The surface this nanobody covers on its target, the flagellar protein FliL of Desulfonispora thiosulfatigenes, is made of helices, loops and a little strand, and it mixes charged and nonpolar side chains. All structures and outcomes here are computed predictions for the binding interface, not measurements.

Target: MIFLLPLMLLGASYGYFYGIKGDDQAAAVDIKDIKQYPMDSFTANLADMGQTRYIRTSITLEYLDKKAAEELDIKKHRLNDIIITSLREKTVSDLDSPEKTQKLKNELLSKINSELTKGKLTGLYFNEFIIQ

Starting binder: QVQLQESGGGLVQPGGSLRLSCTASESLDNIYAMGWYRQISGKERELVARIKISEGDTDYSDSVKGRFTITRDNTKNTVYLQMNSLKRGDTAVYYCNALAYDDTGLESIWGQGTQVTVSS

Predicted structure:
Amino acid sequence: MIFLLPLMLLGASYGYFYGIKGDDQAAAVDIKDIKQYPMDSFTANLADMGQTRYIRTSITLEYLDKKAAEELDIKKHRLNDIIITSLREKTVSDLDSPEKTQKLKNELLSKINSELTKGKLTGLYFNEFIIQ
Amino acid sequence: QVQLQESGGGLVQPGGSLRLSCTASESLDNIYAMGWYRQISGKERELVARIKISEGDTDYSDSVKGRFTITRDNTKNTVYLQMNSLKRGDTAVYYCNALAYDDTGLESIWGQGTQVTVSS
Repeated sequence: MIFLLPLMLLGASYGYFYGIKGDDQAAAVDIKDIKQYPMDSFTANLADMGQTRYIRTSITLEYLDKKAAEELDIKKHRLNDIIITSLREKTVSDLDSPEKTQKLKNELLSKINSELTKGKLTGLYFNEFIIQ
Repeated sequence: QVQLQESGGGLVQPGGSLRLSCTASESLDNIYAMGWYRQISGKERELVARIKISEGDTDYSDSVKGRFTITRDNTKNTVYLQMNSLKRGDTAVYYCNALAYDDTGLESIWGQGTQVTVSS
């Protein structure tokens, strides 16, 4: 391992679990603590020019802290607007591969998390993702 | 990224007490949980105690229940592990852990480790 004893200890402390020193001993979240927050279904026109294209999607958020869910309830209209606006910025080409879909998922998760102050989401999942 | 600074380890006789401290470099508001794991020589690292920062819920291994207490002080960005009635079997390296939020999930962050030795 590369100057790996101190760097791997730092790497283990820092990046656990990015597999550097990695013997594995991750702190784990109890599966029972993982909670789901289903959002509404979204239909949005995509940014394509000349031909009307749209997406229909349904999204489930994942969180751990109940205060995050309370904040989601309070801010739901703002979050809906963020989601719809983000979708309207995309073209079909922006969404036409699994990698680009994952990029959208990460983008939405980051934008929603920037609105939260009482804990963050740990995941965002598309339950339906149809472009027409 | 959150950094963790540990202190409070050392040598103590059986039956004695120590208090470990773990201070986060940032506010605990962005941390889901903090606590300690320990590595007894020749064994895998195991949970000792953990506290969920927002709600204050605690979790202890069976081997330390009733003897160890984890608490938090959000104004100092610090959690404490009070270790009472120490036994030779508690000798280990104790590692602070934080589960901190980032934009896309949780990040597990470890301290440098603190030796606790219980010896007559």

Numbering runs sequentially along each chain and follows no antibody scheme. Edits are always to the binder, and each design is compared with the running best, initially the starting binder.

## Design 1

Problem: What is the predicted net effect of N97I/G105R on binding?

Solution: A large loss. In CDR3, N97 grazes target A27, and G105 grazes target L121 and T122. The variant cannot be placed reliably. Arginine may crowd a space suited to glycine, but either edit could be responsible.

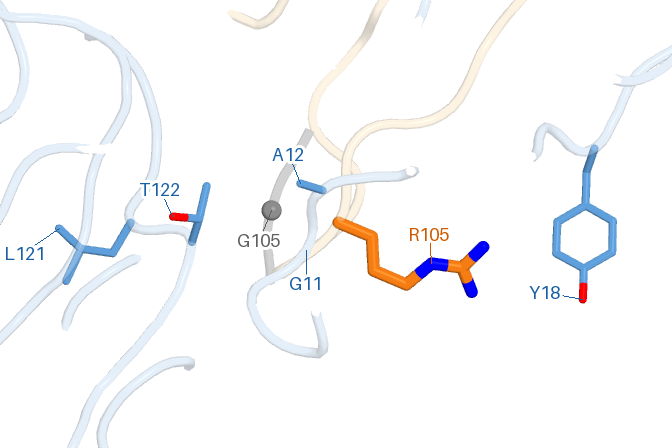
G105R near target L121 and T122, with the old side chain gray, the new one orange and target residues blue. Here and below, any dashes link polar atoms that lie close in one sampled model; the text counts only contacts that most of the models share.

## Design 2

Problem: Suppose N30T/K52E were introduced. What would happen to predicted binding?

Solution: It would probably weaken. N30 in CDR1 only brushes target K120, while K52 in CDR2 forms a salt bridge with target D33. The variant's pose is uncertain. Repulsion between glutamate and that aspartate is plausible, though K52E is not tested alone.

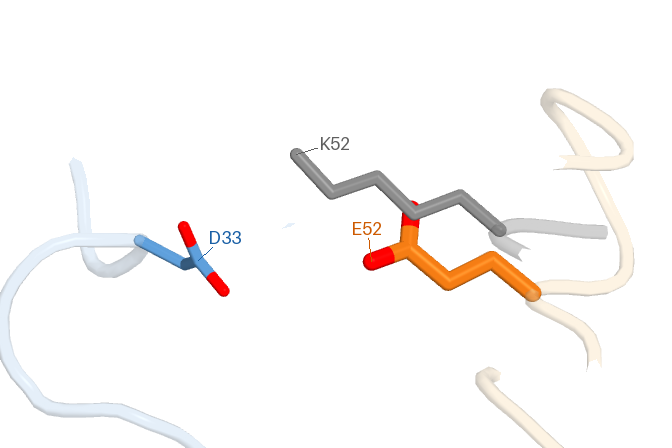
K52E with target D33.

## Design 3

Problem: Does T104V weaken or strengthen the modelled association?

Solution: It does neither. Threonine and valine, similar in shape, both rest against target L109, so the hydroxyl seems dispensable at this CDR3 position. Binder D103 and W110 lose contact with target S110 and A26, respectively, at no evident cost.

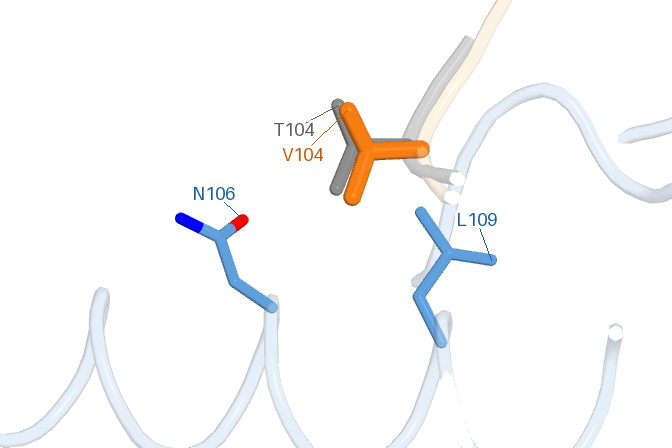
T104V with target N106 and L109.

## Design 4

Problem: Is L99F a predicted upgrade for binding?

Solution: No, it's a downgrade. L99 in CDR3 skims target A27 and V29, whereas phenylalanine presses against both and A28. The added contact does not explain the loss.

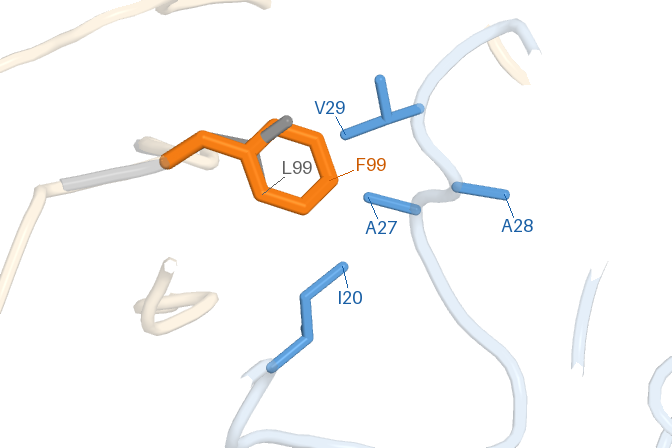
L99F with target A27, A28 and V29.

## Design 5

Problem: What net effect on binding is expected from D102E/T104V?

Solution: Essentially none. Glutamate keeps the charge at CDR3 position 102 and, like aspartate, only grazes target N113 and K120. Valine again meets target L109, and binder D103 again leaves target S110.

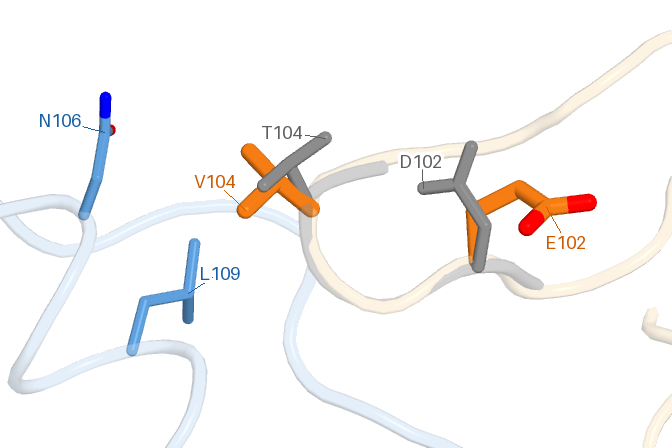
T104V, from D102E/T104V, with target N106 and L109.

## Design 6

Problem: Suppose the binder carried S54R/T104F. How would predicted binding change?

Solution: It would likely improve. S54 in CDR2 hydrogen-bonds to target D65 and K67. The longer, positive arginine forms a salt bridge with D65, lies along target K67 and K118, and hydrogen-bonds to the target's T117 backbone. F104 spans target N106 as well as L109. Either edit could help, and both are carried forward.

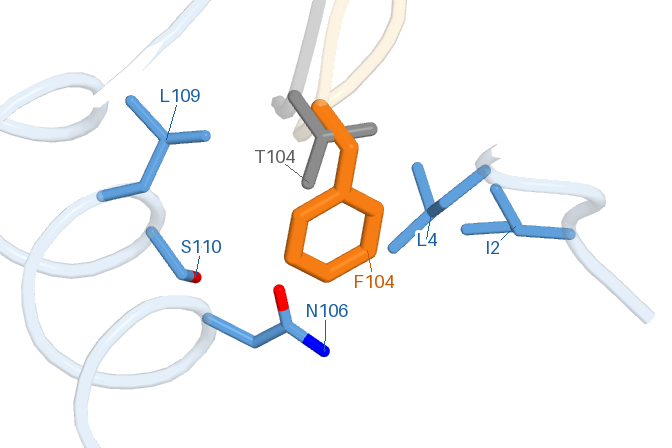
T104F with target N106, L109 and S110.

## Design 7

Problem: Does G105N/E107L weaken or strengthen the computed association?

Solution: It weakens it greatly. In CDR3, G105 lies at the edge of target L121 and T122, and E107 has no consistent partner. No dependable pose emerges. As in design 1, the loop may need glycine's small size or flexibility, but a second edit clouds that inference.

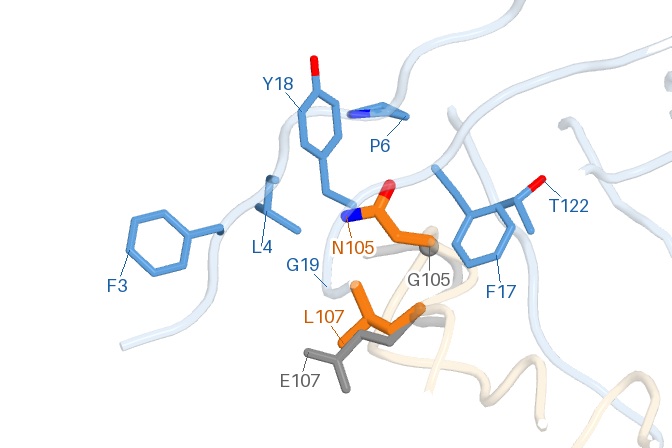
G105N/E107L with target F17, Y18, G19 and T122.

## Design 8

Problem: Is N97L/F104Y an expected upgrade for binding?

Solution: No, it's a downgrade. Leucine, like asparagine, hardly reaches target A27. Tyrosine keeps the contacts with target N106 and L109 and adds S110. However, binder Y37 and W110 lose target A27, and binder Y32 loses target D65. These losses may matter, but cannot be assigned to one edit.

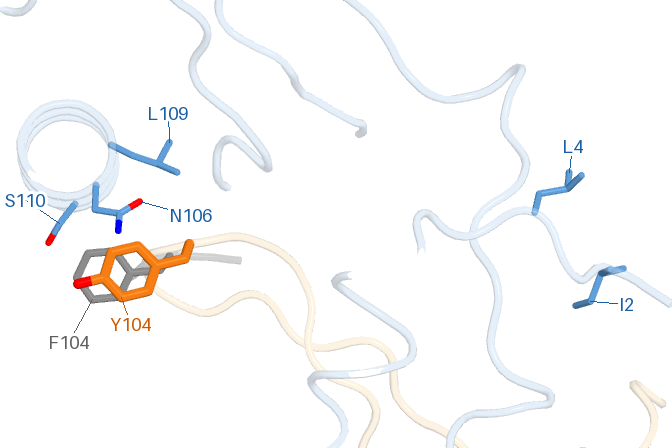
F104Y with target N106, L109 and S110.

## Design 9

Problem: What is the modelled net effect of F104P/E107Q on binding?

Solution: No real change. Proline keeps target L109 but gives up N106, and position 107 still has no regular partner. A backbone hydrogen bond between binder D103 and target N113 also disappears. An aromatic ring at 104 appears unnecessary.

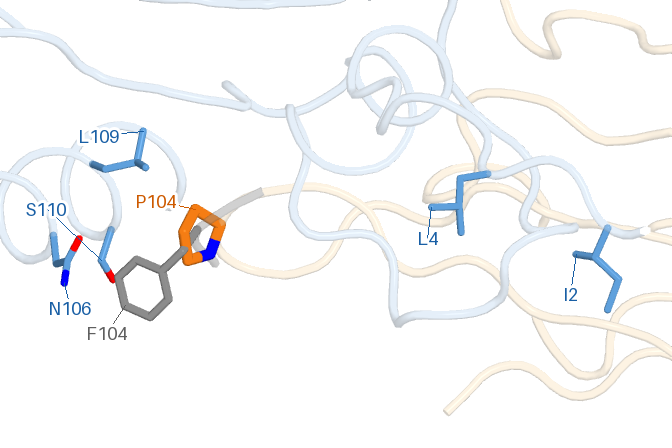
F104P with target N106, L109 and S110.

## Design 10

Problem: Suppose A33R were introduced. What would happen to predicted binding?

Solution: It would likely improve. A33 in CDR1 makes no lasting contact, whereas arginine hydrogen-bonds to the backbone of target A26 and A28. Its reach and hydrogen-bond donors probably suit a stretch where small side chains leave the backbone accessible. The pose shifts, and binder S108 gains a hydrogen bond to target D24. A33R joins the running best.

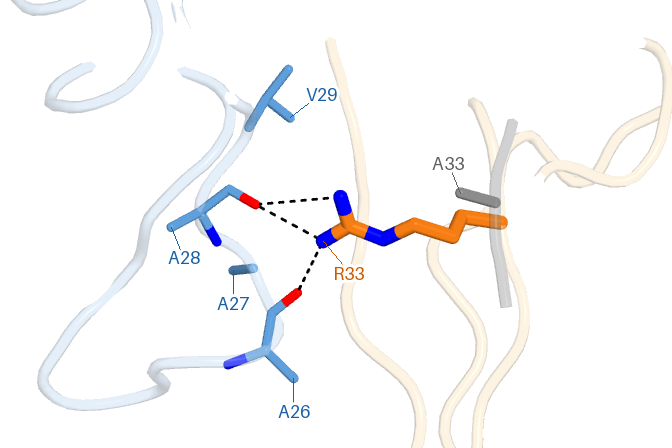
A33R with target A26, A27, A28 and V29.

## Design 11

Problem: Does R50K/Y101I weaken or strengthen the predicted association?

Solution: It weakens it greatly. R50 in CDR2 brushes target A28, and lysine loses even that. Y101 in CDR3 hydrogen-bonds to target D65 and rests on G119 and K120. Isoleucine meets target K120 and T122 but has no hydroxyl for D65. That missing bond may contribute, though the edits are not separated.

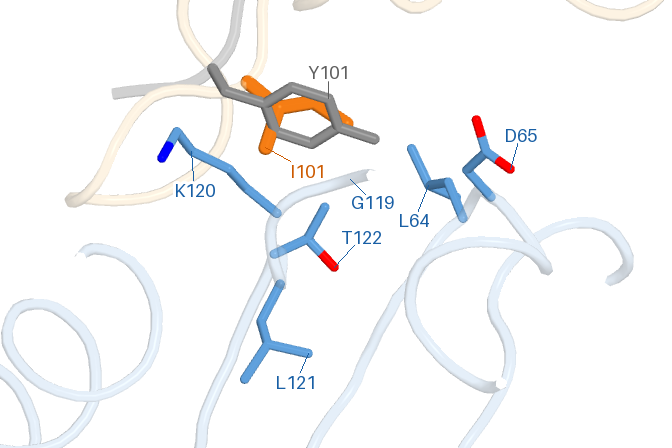
Y101I with target D65, G119, K120 and T122.

## Design 12

Problem: Is S108F a computed upgrade for binding?

Solution: No, it's a sideways move. S108 in CDR3 hydrogen-bonds to target D24 and touches A27. Phenylalanine trades that bond for packing against target D24, A27 and A28, while binder R33 switches its backbone bonding to A27. Gains and losses seem to cancel.

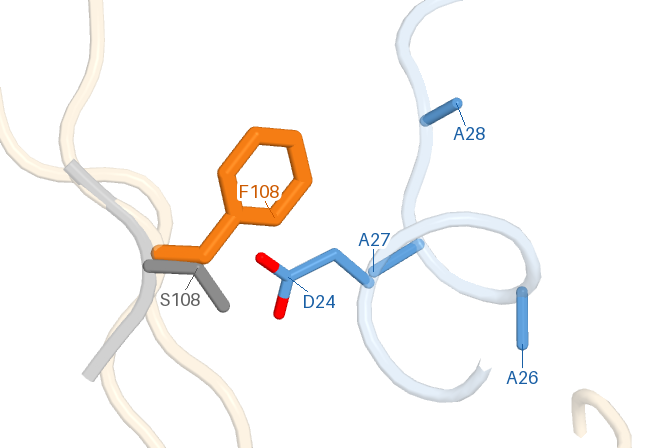
S108F with target D24, A26, A27 and A28.

## Design 13

Problem: What net effect on binding is predicted for D102T/L106I?

Solution: A net gain. At CDR3 position 106, leucine meets target L64, whereas isoleucine meets V29, another nonpolar partner. T102 drops a negative charge and only grazes target K120. Binder Y32 regains target D65, and binder Y37 regains target A27. The loop may sit better, but neither edit can be credited alone. Both are kept.

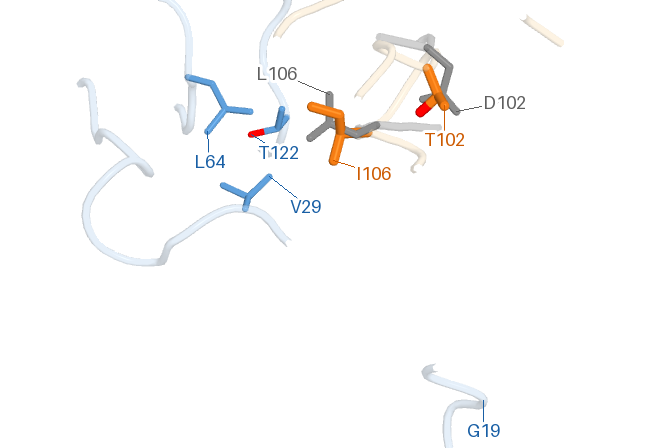
L106I, from D102T/L106I, with target V29, L64 and T122.

## Design 14

Problem: Suppose the binder carried F104V/I106M. How would predicted binding respond?

Solution: Probably very little. Valine keeps phenylalanine's contacts with target N106 and L109. As the pose shifts, methionine exchanges target V29 for L64 and T122. Both positions seem to accept different nonpolar shapes.

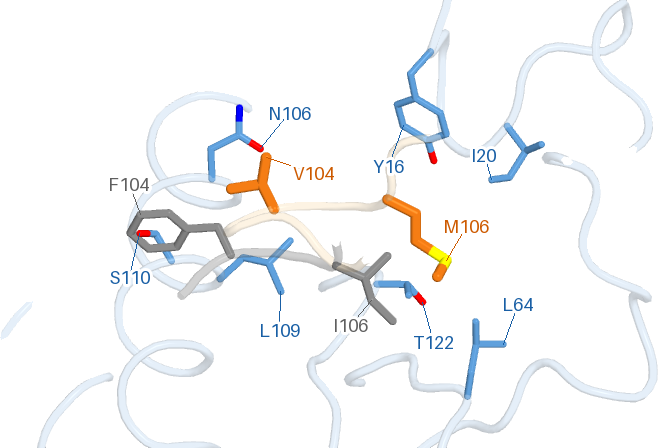
F104V/I106M with target L64, N106, L109 and T122.

## Design 15

Problem: Does R54S/T102D weaken or strengthen the modelled association?

Solution: It weakens it. Serine still hydrogen-bonds to target D65, but the salt bridge and the contact with target K118 vanish. D102 loses threonine's faint contact with target K120, and binder Y101 loses its bond to target D65. Together with design 6, this suggests that R54 matters, although it never changes alone.

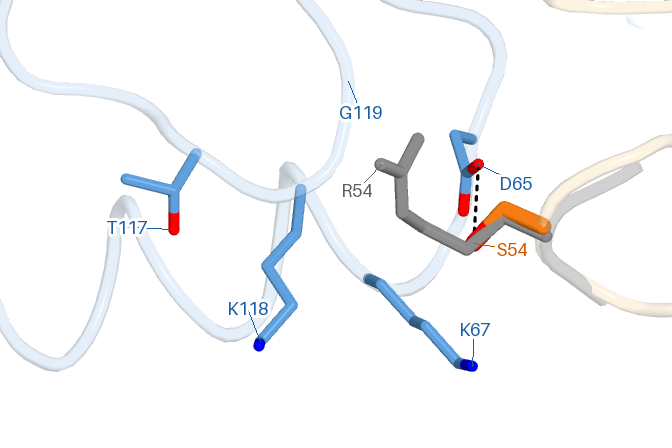
R54S with target D65, K67 and K118.

## Design 16

Problem: Is N30Q an expected upgrade for binding?

Solution: No, it's a sideways move. Both amides merely brush target K120, so the extra length appears to add nothing.

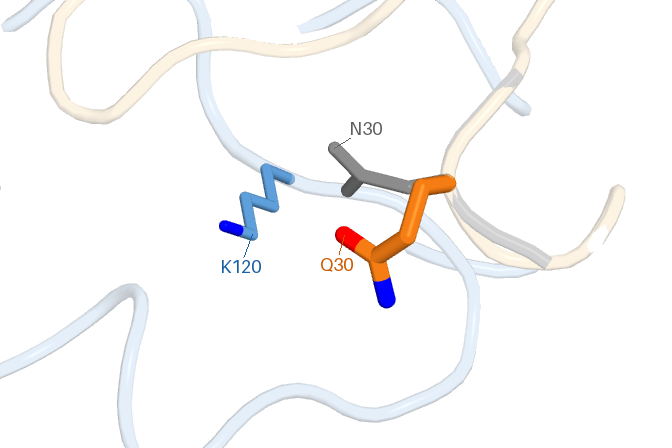
N30Q with target K120.

## What the predictions favor

The overall best is design 13, carrying A33R/S54R/D102T/T104F/L106I. It is predicted to bind far better than the starting binder, with moderate confidence in its interface.

Final binder: QVQLQESGGGLVQPGGSLRLSCTASESLDNIYRMGWYRQISGKERELVARIKIREGDTDYSDSVKGRFTITRDNTKNTVYLQMNSLKRGDTAVYYCNALAYTDFGIESIWGQGTQVTVSS

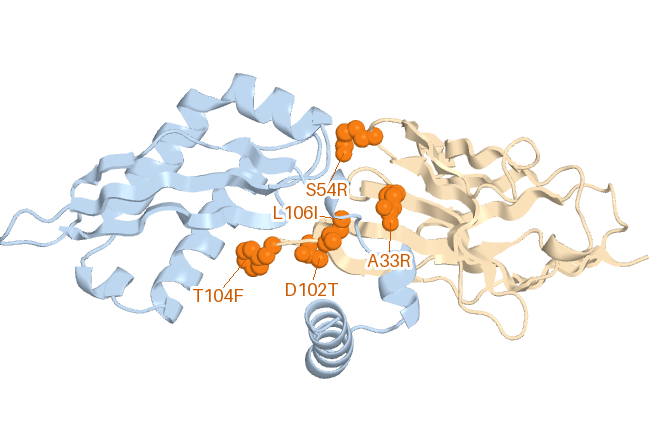
The final complex, with the target pale blue, the binder pale orange and side chains that differ from the start as orange spheres.

The predictions favor long, positive side chains that donate hydrogen bonds: binder R33 at the target backbone around A27 and A28, and R54 at target D65. Only A33R improves predicted binding as a lone edit. Binder R45, R50 and K52 form further salt bridges with target D23, D30 and D33, respectively.

In CDR3, they favor Y101, whose ring and hydroxyl can serve target G119, K120 and D65 together. They also favor nonpolar contact from position 104 to target L109, and from 106 to target V29 or L64, with latitude in shape.

They disfavor phenylalanine at binder position 99. On the weaker evidence of paired edits, they also caution against replacing G105, reversing the charge of K52, putting branched nonpolar residues at 97, or making R50K/Y101I.